# Shaping a minibinder against a cytochrome c domain

The target was a cytochrome c domain-containing protein, and the binder was a helical miniprotein of 79 residues.

Target sequence: MSGFATLCGRLAGAGVLAGLLLSSGPAGADAVALGRQVFLEQAEPRCGACHTLADAGTTGQVGPVLDELKPDAGRVKAAVQNGIGVMPAFEDLTPEQVEAVSAYVAAVAGKAR

Starting binder: DPLDMEAGPEYNAEIDELFDRVVRYARRQGFPKWAIQMMDRFRNSLKAEPSKEERKRLMRNFLIMLPIMIAENRARQAQ

In silico complex, binder last:
Amino acid sequence: MSGFATLCGRLAGAGVLAGLLLSSGPAGADAVALGRQVFLEQAEPRCGACHTLADAGTTGQVGPVLDELKPDAGRVKAAVQNGIGVMPAFEDLTPEQVEAVSAYVAAVAGKAR
Amino acid sequence: DPLDMEAGPEYNAEIDELFDRVVRYARRQGFPKWAIQMMDRFRNSLKAEPSKEERKRLMRNFLIMLPIMIAENRARQAQ
Repeated sequence: MSGFATLCGRLAGAGVLAGLLLSSGPAGADAVALGRQVFLEQAEPRCGACHTLADAGTTGQVGPVLDELKPDAGRVKAAVQNGIGVMPAFEDLTPEQVEAVSAYVAAVAGKAR
Repeated sequence: DPLDMEAGPEYNAEIDELFDRVVRYARRQGFPKWAIQMMDRFRNSLKAEPSKEERKRLMRNFLIMLPIMIAENRARQAQ
């Protein structure tokens, strides 16, 4: 009984590695641009109506001043998705918009510009 | 002045009466769900707040947001 696995599986894997690379670089610029656009224009209500964030040029004072609070991306995401205090949940933002605004706020809050 | 009342059922009833009128008006005007959600969050925050100074701050913040809510609703209805 020559149980025989003529290995026919020696091809295959190599091509996969090539194609993917991807998105490391643009995450900084494109995500920041989208996140700022979500913050200024796409969120309803607009985030700057309630929040001060110097990078965005907003002066809203109903919510915390984000430059003082300096929230990390996870804290922003939780607040946007679930609401907190008087801040409503933003149910109409897509996951991409939520990630982008969260990353943007975390990256710019409390920076000198 | 209801914001100066002691915490308790009478205070809660005054806040609920106020916000029942505000929410009823907003629903008749077709305000979006986020605006109704905000009004309810302000109502609950006022009812839960024992500090009269912080109640006045919450009410001031609501009064700042109210024209924004009205303006956003008018823009939605125009388009």

The site consisted mostly of target loops. The binder's second helix lay against target Glu44, Pro45 and the stretch from Gly85 to Ala89, while its third helix reached target Arg46, Cys50 and Val62.

All structures and outcomes here were computed, and none was confirmed by experiment. Each variant was made from the best binder so far, the incumbent, and compared with it.

## 1. Met38Arg/Asn61Arg

Met38 in helix 2 rested on target Pro88, and Asn61 in helix 3 grazed target Val62. The variant was predicted to perform far worse than the incumbent. No reliable bound pose emerged, perhaps because long, charged arginines suited these nonpolar partners poorly.

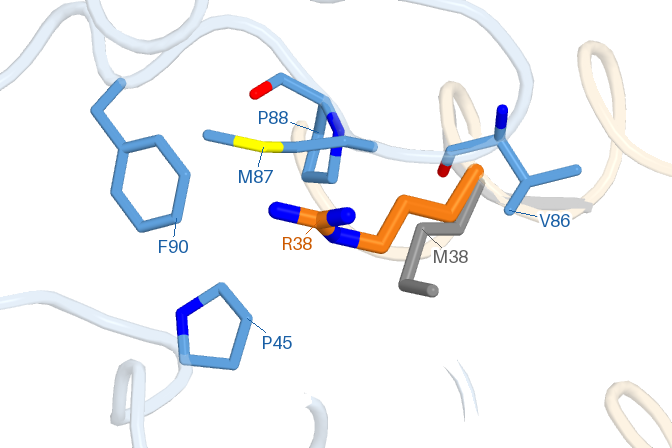
Met38Arg is overlaid on the earlier pose, with the old side chain gray, the new one orange, and target residues including Val86 and Pro88 blue. The close-ups each come from a single predicted structure, whose polar contacts are dashed; some don't hold up in repeat predictions, and the text doesn't count them.

## 2. Trp34Tyr/Arg41Tyr/Leu58Met/Glu72Asp

In helix 2, Trp34 contacted target Glu44 and Pro45, and Arg41 hydrogen-bonded to the target backbone at Asn82 and Gly85. In helix 3, Leu58 brushed target Val86, and Glu72 formed a salt bridge with target Arg46. Predicted binding suffered greatly. The binder could not be placed with confidence, and any of the substitutions might have been responsible.

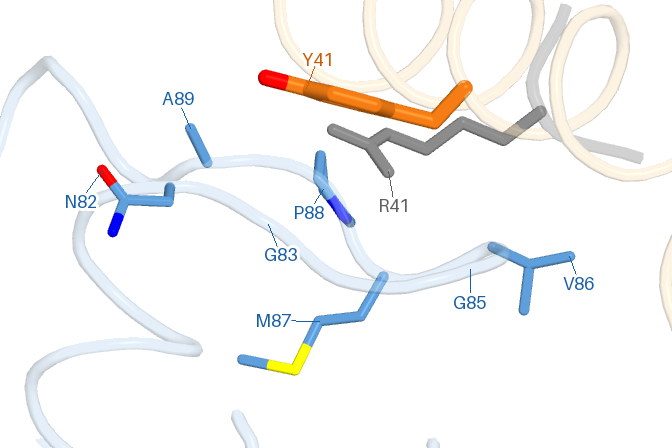
Arg41Tyr is shown with target Asn82, Gly85, Val86 and Pro88.

## 3. Phe42Val/Asn61Asp

Phe42 in helix 2 lay against target Val86, while Asn61 skimmed target Val62. The change hurt modelled binding badly and left no dependable pose. Valine may have been too short to replace the ring, or aspartate may have brought charge too near a nonpolar patch.

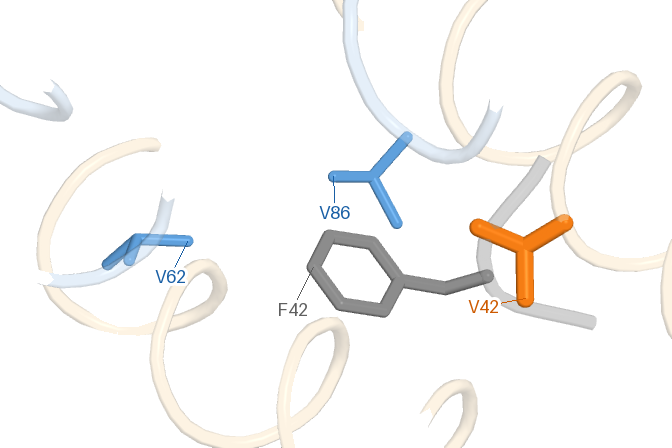
Phe42Val is shown with target Val62 and Val86.

## 4. Asn12His/Ile64Gln

Asn12 in helix 1 had no lasting target contact, and Ile64 in helix 3 leaned on target Val62. According to the model, the pair likely enhanced binding greatly, and the variant became the incumbent.

His12 stayed out of contact and Gln64 only grazed target Val62, but binder Ile68 now met that valine. Binder Glu72 added packing and a backbone hydrogen bond with target Arg46. Helix 3 may have settled more favorably, though neither substitution could be credited alone.

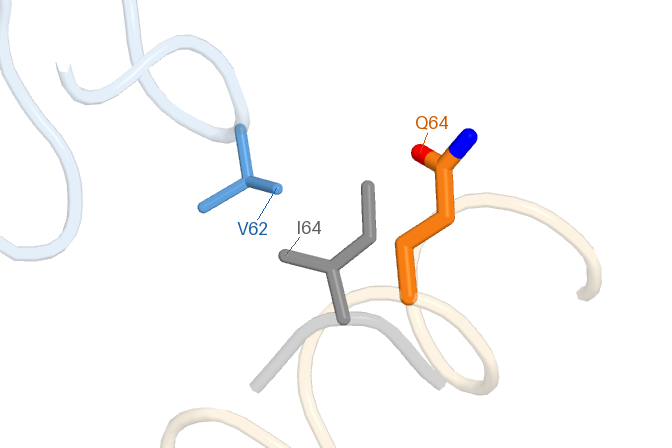
Ile64Gln is shown beside target Val62.

## 5. Gln37Leu/Glu72Asp

Gln37 in helix 2 touched target Pro88 and hydrogen-bonded to the backbone of target Ala89. Glu72 engaged target Pro45, Arg46 and Ala49. The expected effect was much weaker binding. No convincing pose remained, plausibly because leucine's side chain cannot hydrogen-bond and aspartate has less reach than glutamate.

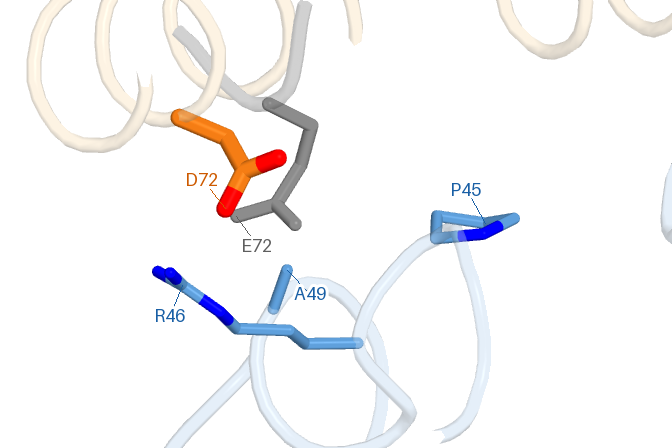
Glu72Asp is shown with target Pro45, Arg46 and Ala49.

## 6. Pro32Gly/Glu72Ile

Pro32, in a binder loop, lightly touched target Glu44, while Glu72 paired with target Arg46. The prediction pointed to a far worse binder.

Gly32 made no stable contact, and Ile72 kept only target Pro45. Binder Trp34 traded target Glu44 for Pro88, and binder Gln37 lost its backbone bond. A new salt bridge from binder Lys33 to target Glu91 apparently could not offset these losses.

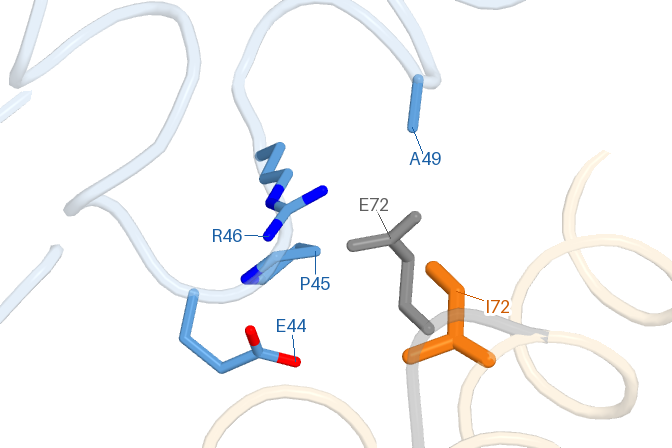
Glu72Ile is shown with target Glu44, Pro45, Arg46 and Ala49.

## 7. Gln37Arg/Asp40Glu/Ser45Asn/Gln64Ile

Gln37 bonded to the backbone of target Ala89. Further along helix 2, Asp40 had no regular partner and Ser45 brushed target Val86, while Gln64 grazed target Val62. The variant performed far worse than the incumbent in the prediction.

Arg37 formed salt bridges with target Glu91 and Asp92, and the other new residues made little or no contact. Binder Trp34 and Arg41 lost hydrogen bonds to target Glu44 and Asn82, respectively, suggesting that the new charge pairing came with a poorer overall fit.

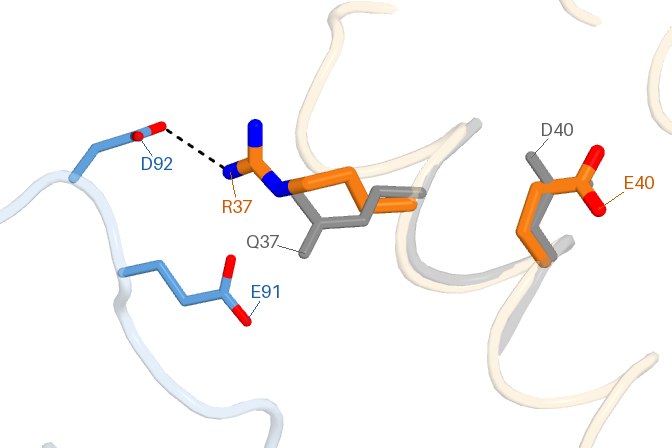
Gln37Arg and Asp40Glu are shown with target Glu91 and Asp92, the old binder overlaid on the new pose.

## 8. Gln64Thr/Arg76Lys

Gln64 skimmed target Val62, and Arg76 in helix 3 formed a salt bridge with target Glu44. Computed binding suffered. Both replacements kept their predecessors' contacts, so these did not explain the decline.

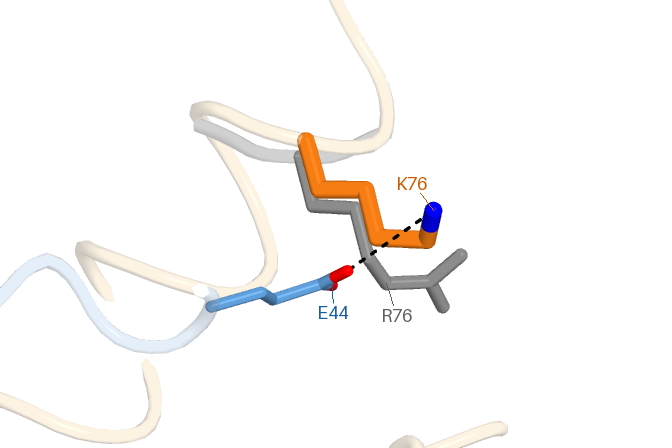
Arg76Lys is shown beside target Glu44.

## 9. Gln37Asn/Met38Ala/Arg41Ile/Met65Tyr

Gln37 and Met38 lay on target Pro88, and Arg41 bonded to the target backbone at Asn82, Gly85 and Met87. Met65 in helix 3 covered target Cys50 and Val62. The change hurt predicted binding severely, with no trustworthy pose. Shorter side chains may have loosened helix 2, or tyrosine may have crowded helix 3.

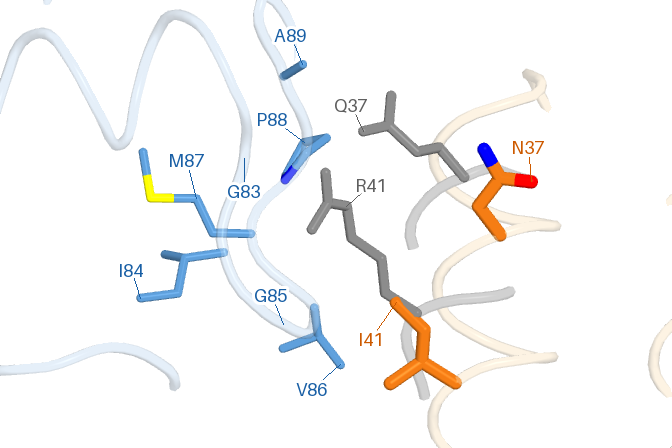
Arg41Ile and Gln37Asn are shown along target Gly83 to Ala89.

## 10. Met65Val/Arg76Asn

Met65 spanned target Cys50 and Val62, while Arg76 paired with target Glu44. The model indicated that the substitutions likely diminished binding. Val65 no longer reached target Cys50, and Asn76 replaced the salt bridge with a hydrogen bond. Either loss could have mattered.

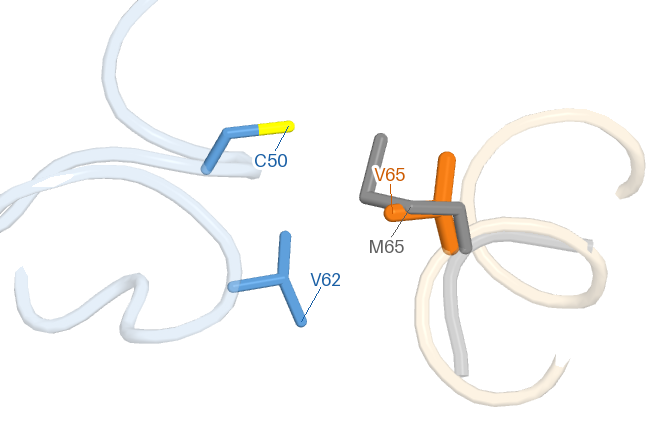
Met65Val is shown with target Cys50 and Val62.

## 11. Ile68Val/Glu72Asp

Ile68 in helix 3 rested on target Val62, and Glu72 held both the side chain and backbone of target Arg46. Binding was expected to become much weaker.

Val68 only brushed target Ala49, although binder Met65 and Met69 gained packing. Asp72 kept the salt bridge but lost the backbone bond and the packing against target Pro45 and Arg46, suggesting that charge alone was insufficient here.

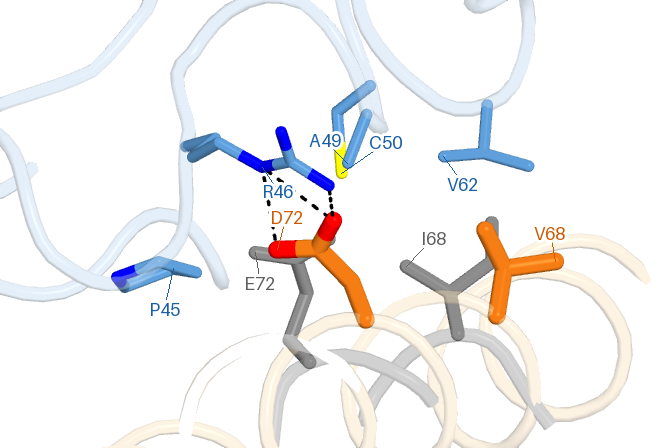
Glu72Asp and Ile68Val are shown with target Pro45, Arg46, Ala49 and Val62.

## 12. Met38Tyr/Glu72Asp

Met38 sat against target Pro88, and Glu72 against target Pro45, Arg46 and Ala49. As modelled, this was probably a much worse binder. It found no well-defined pose, which could reflect the bulky ring, the shortened acid or both.

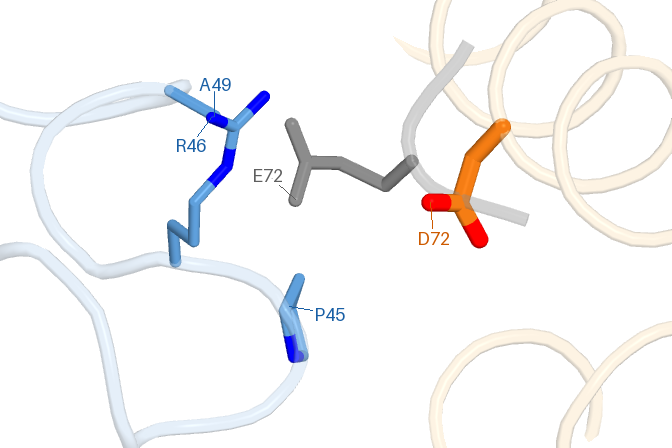
Glu72Asp is overlaid on the earlier pose beside target Pro45, Arg46 and Ala49.

## 13. Leu3Phe/Phe42Tyr

Leu3, in a loop near the binder's N terminus, had no persistent target contact, and Phe42 pressed on target Val86. The variant was predicted to perform better than the incumbent and replaced it. Phe3 gained no partner, and Tyr42 preserved the aromatic packing on target Val86, so the contacts left the gain unexplained.

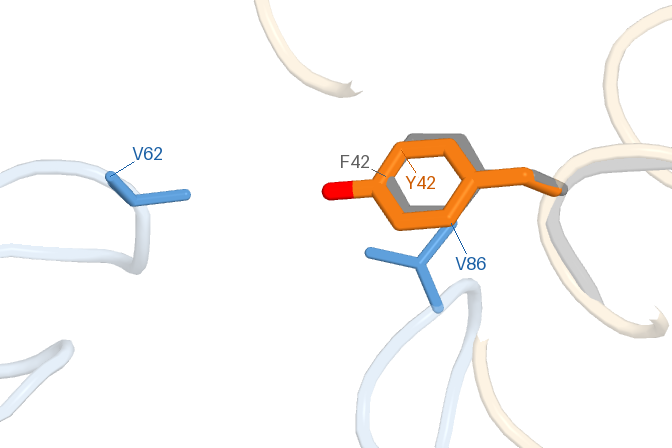
Phe42Tyr is shown with target Val62 and Val86.

## 14. Ala13Glu/Arg28Glu

Ala13 and Arg28 lay in helix 1, and neither consistently touched the target. Predicted binding was essentially unaffected, and the incumbent stayed. Neither glutamate engaged the target, which probably explained why the added negative charge was tolerated.

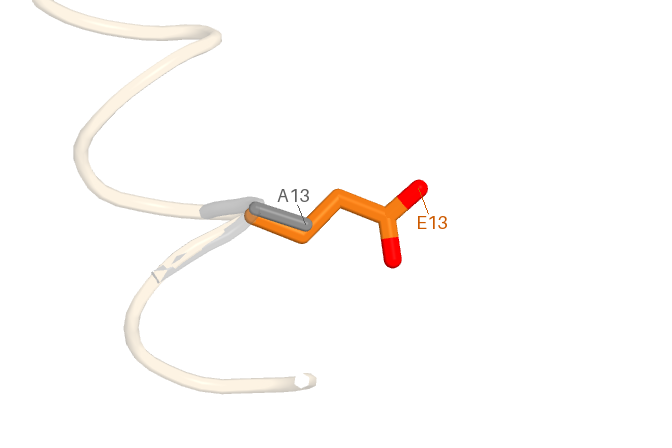
Ala13Glu is shown with no target residue near enough to draw.

## 15. Tyr42Phe/Leu58Ile

Tyr42 rested on target Val86, which Leu58 only grazed. The change hurt computed binding. Phe42 kept the packing, while Ile58 lost its faint contact. Together with variant 13, this suggested a preference for tyrosine at binder position 42, although neither variant isolated it.

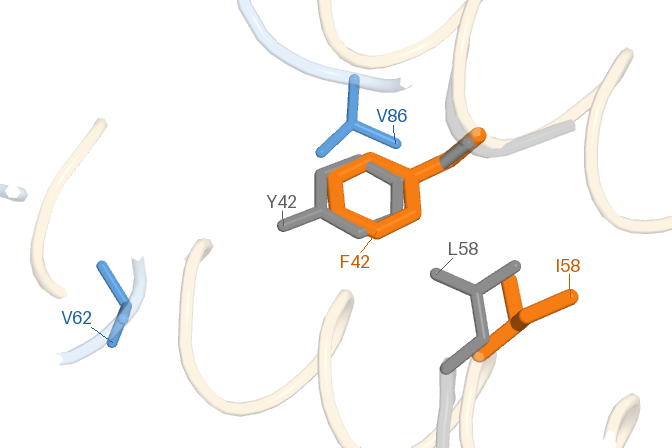
Tyr42Phe and Leu58Ile are shown with target Val62 and Val86.

## 16. Ala13Glu/Ser45Asn

Ala13 had no target partner, and Ser45 lightly touched target Val86. By the model's account, the pair likely had no appreciable effect on binding, and it was not kept. Glu13 remained free and Asn45 merely skimmed target Gly85 and Val86, consistent with a tolerant position at the rim.

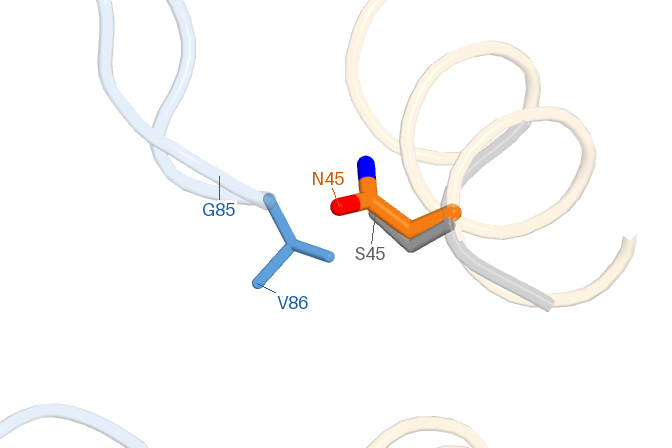
Ser45Asn is shown with target Gly85 and Val86.

## 17. Arg41Asn/Gln64Ile/Ile68Val/Ala75Tyr

Arg41 bonded to the target backbone at Asn82 and Gly85. In helix 3, Gln64 grazed target Val62, Ile68 lay on target Ala49 and Val62, and Ala75 scarcely reached target Arg46. The expected effect was stronger binding, and the variant became the incumbent.

Asn41 hydrogen-bonded to the backbone of target Val86, Ile64 remained marginal, and Val68 retained target Ala49. Tyr75 packed against target Glu41 and Arg46 and hydrogen-bonded to the former. Binder Arg76 exchanged its salt bridge for bonds to the target backbone at Glu41 and Ala43. The broader contact along helix 3 may have driven the gain. Gln64Ile and Ile68Val had both appeared in losing variants, a reminder that a group's outcome does not describe each member.

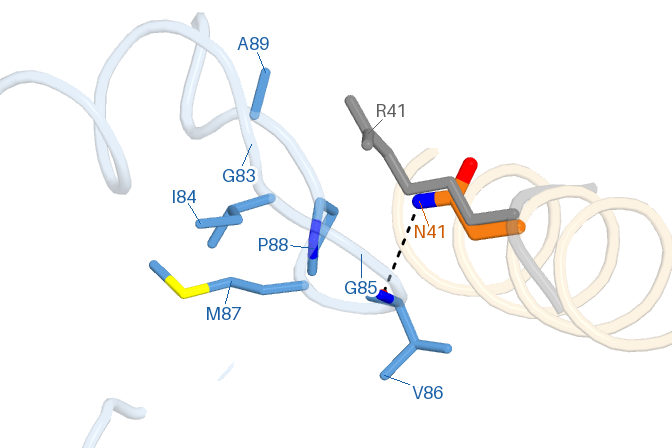
Arg41Asn is shown along target Gly83 to Ala89.

## The resulting design and what the target favors

Variant 17 was the best overall, with a confidently modelled interface and far better predicted binding than the start. It carried Leu3Phe/Asn12His/Arg41Asn/Phe42Tyr/Ile68Val/Ala75Tyr, with position 64 back at isoleucine.

Final binder: DPFDMEAGPEYHAEIDELFDRVVRYARRQGFPKWAIQMMDNYRNSLKAEPSKEERKRLMRNFLIMLPVMIAENRYRQAQ

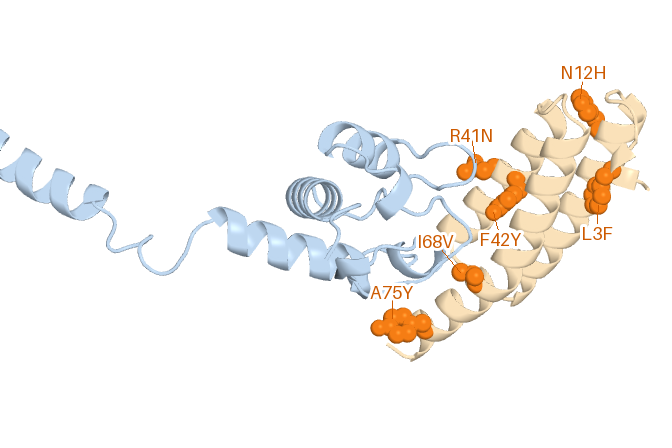
The final complex is shown with the target pale blue, the binder pale orange, and side chains that differ from the start as orange spheres.

Because substitutions always came in groups, preferences at single positions remained inferences. On binder helix 2, the predictions favored Trp34 against target Glu44 and Pro45, a flexible, nonpolar Met38 on target Pro88, and an aromatic residue at 42, preferably tyrosine, on target Val86. They also favored side chains able to hydrogen-bond to the target's loop backbone: glutamine at 37, and asparagine or arginine at 41.

On binder helix 3, they favored Met65 spanning target Cys50 and Val62, a branched nonpolar residue at 68, and Tyr75 and Arg76 reaching toward target Glu41. The most consistent preference was for Glu72, which had both the charge and the length to engage target Arg46 through side chain and backbone.

The predictions argued against shortening or neutralizing binder Glu72, replacing Gln37, Met38 or Met65, or removing the ring at 42. New salt bridges did not rescue variants that gave up established packing and hydrogen bonds with the target's loops.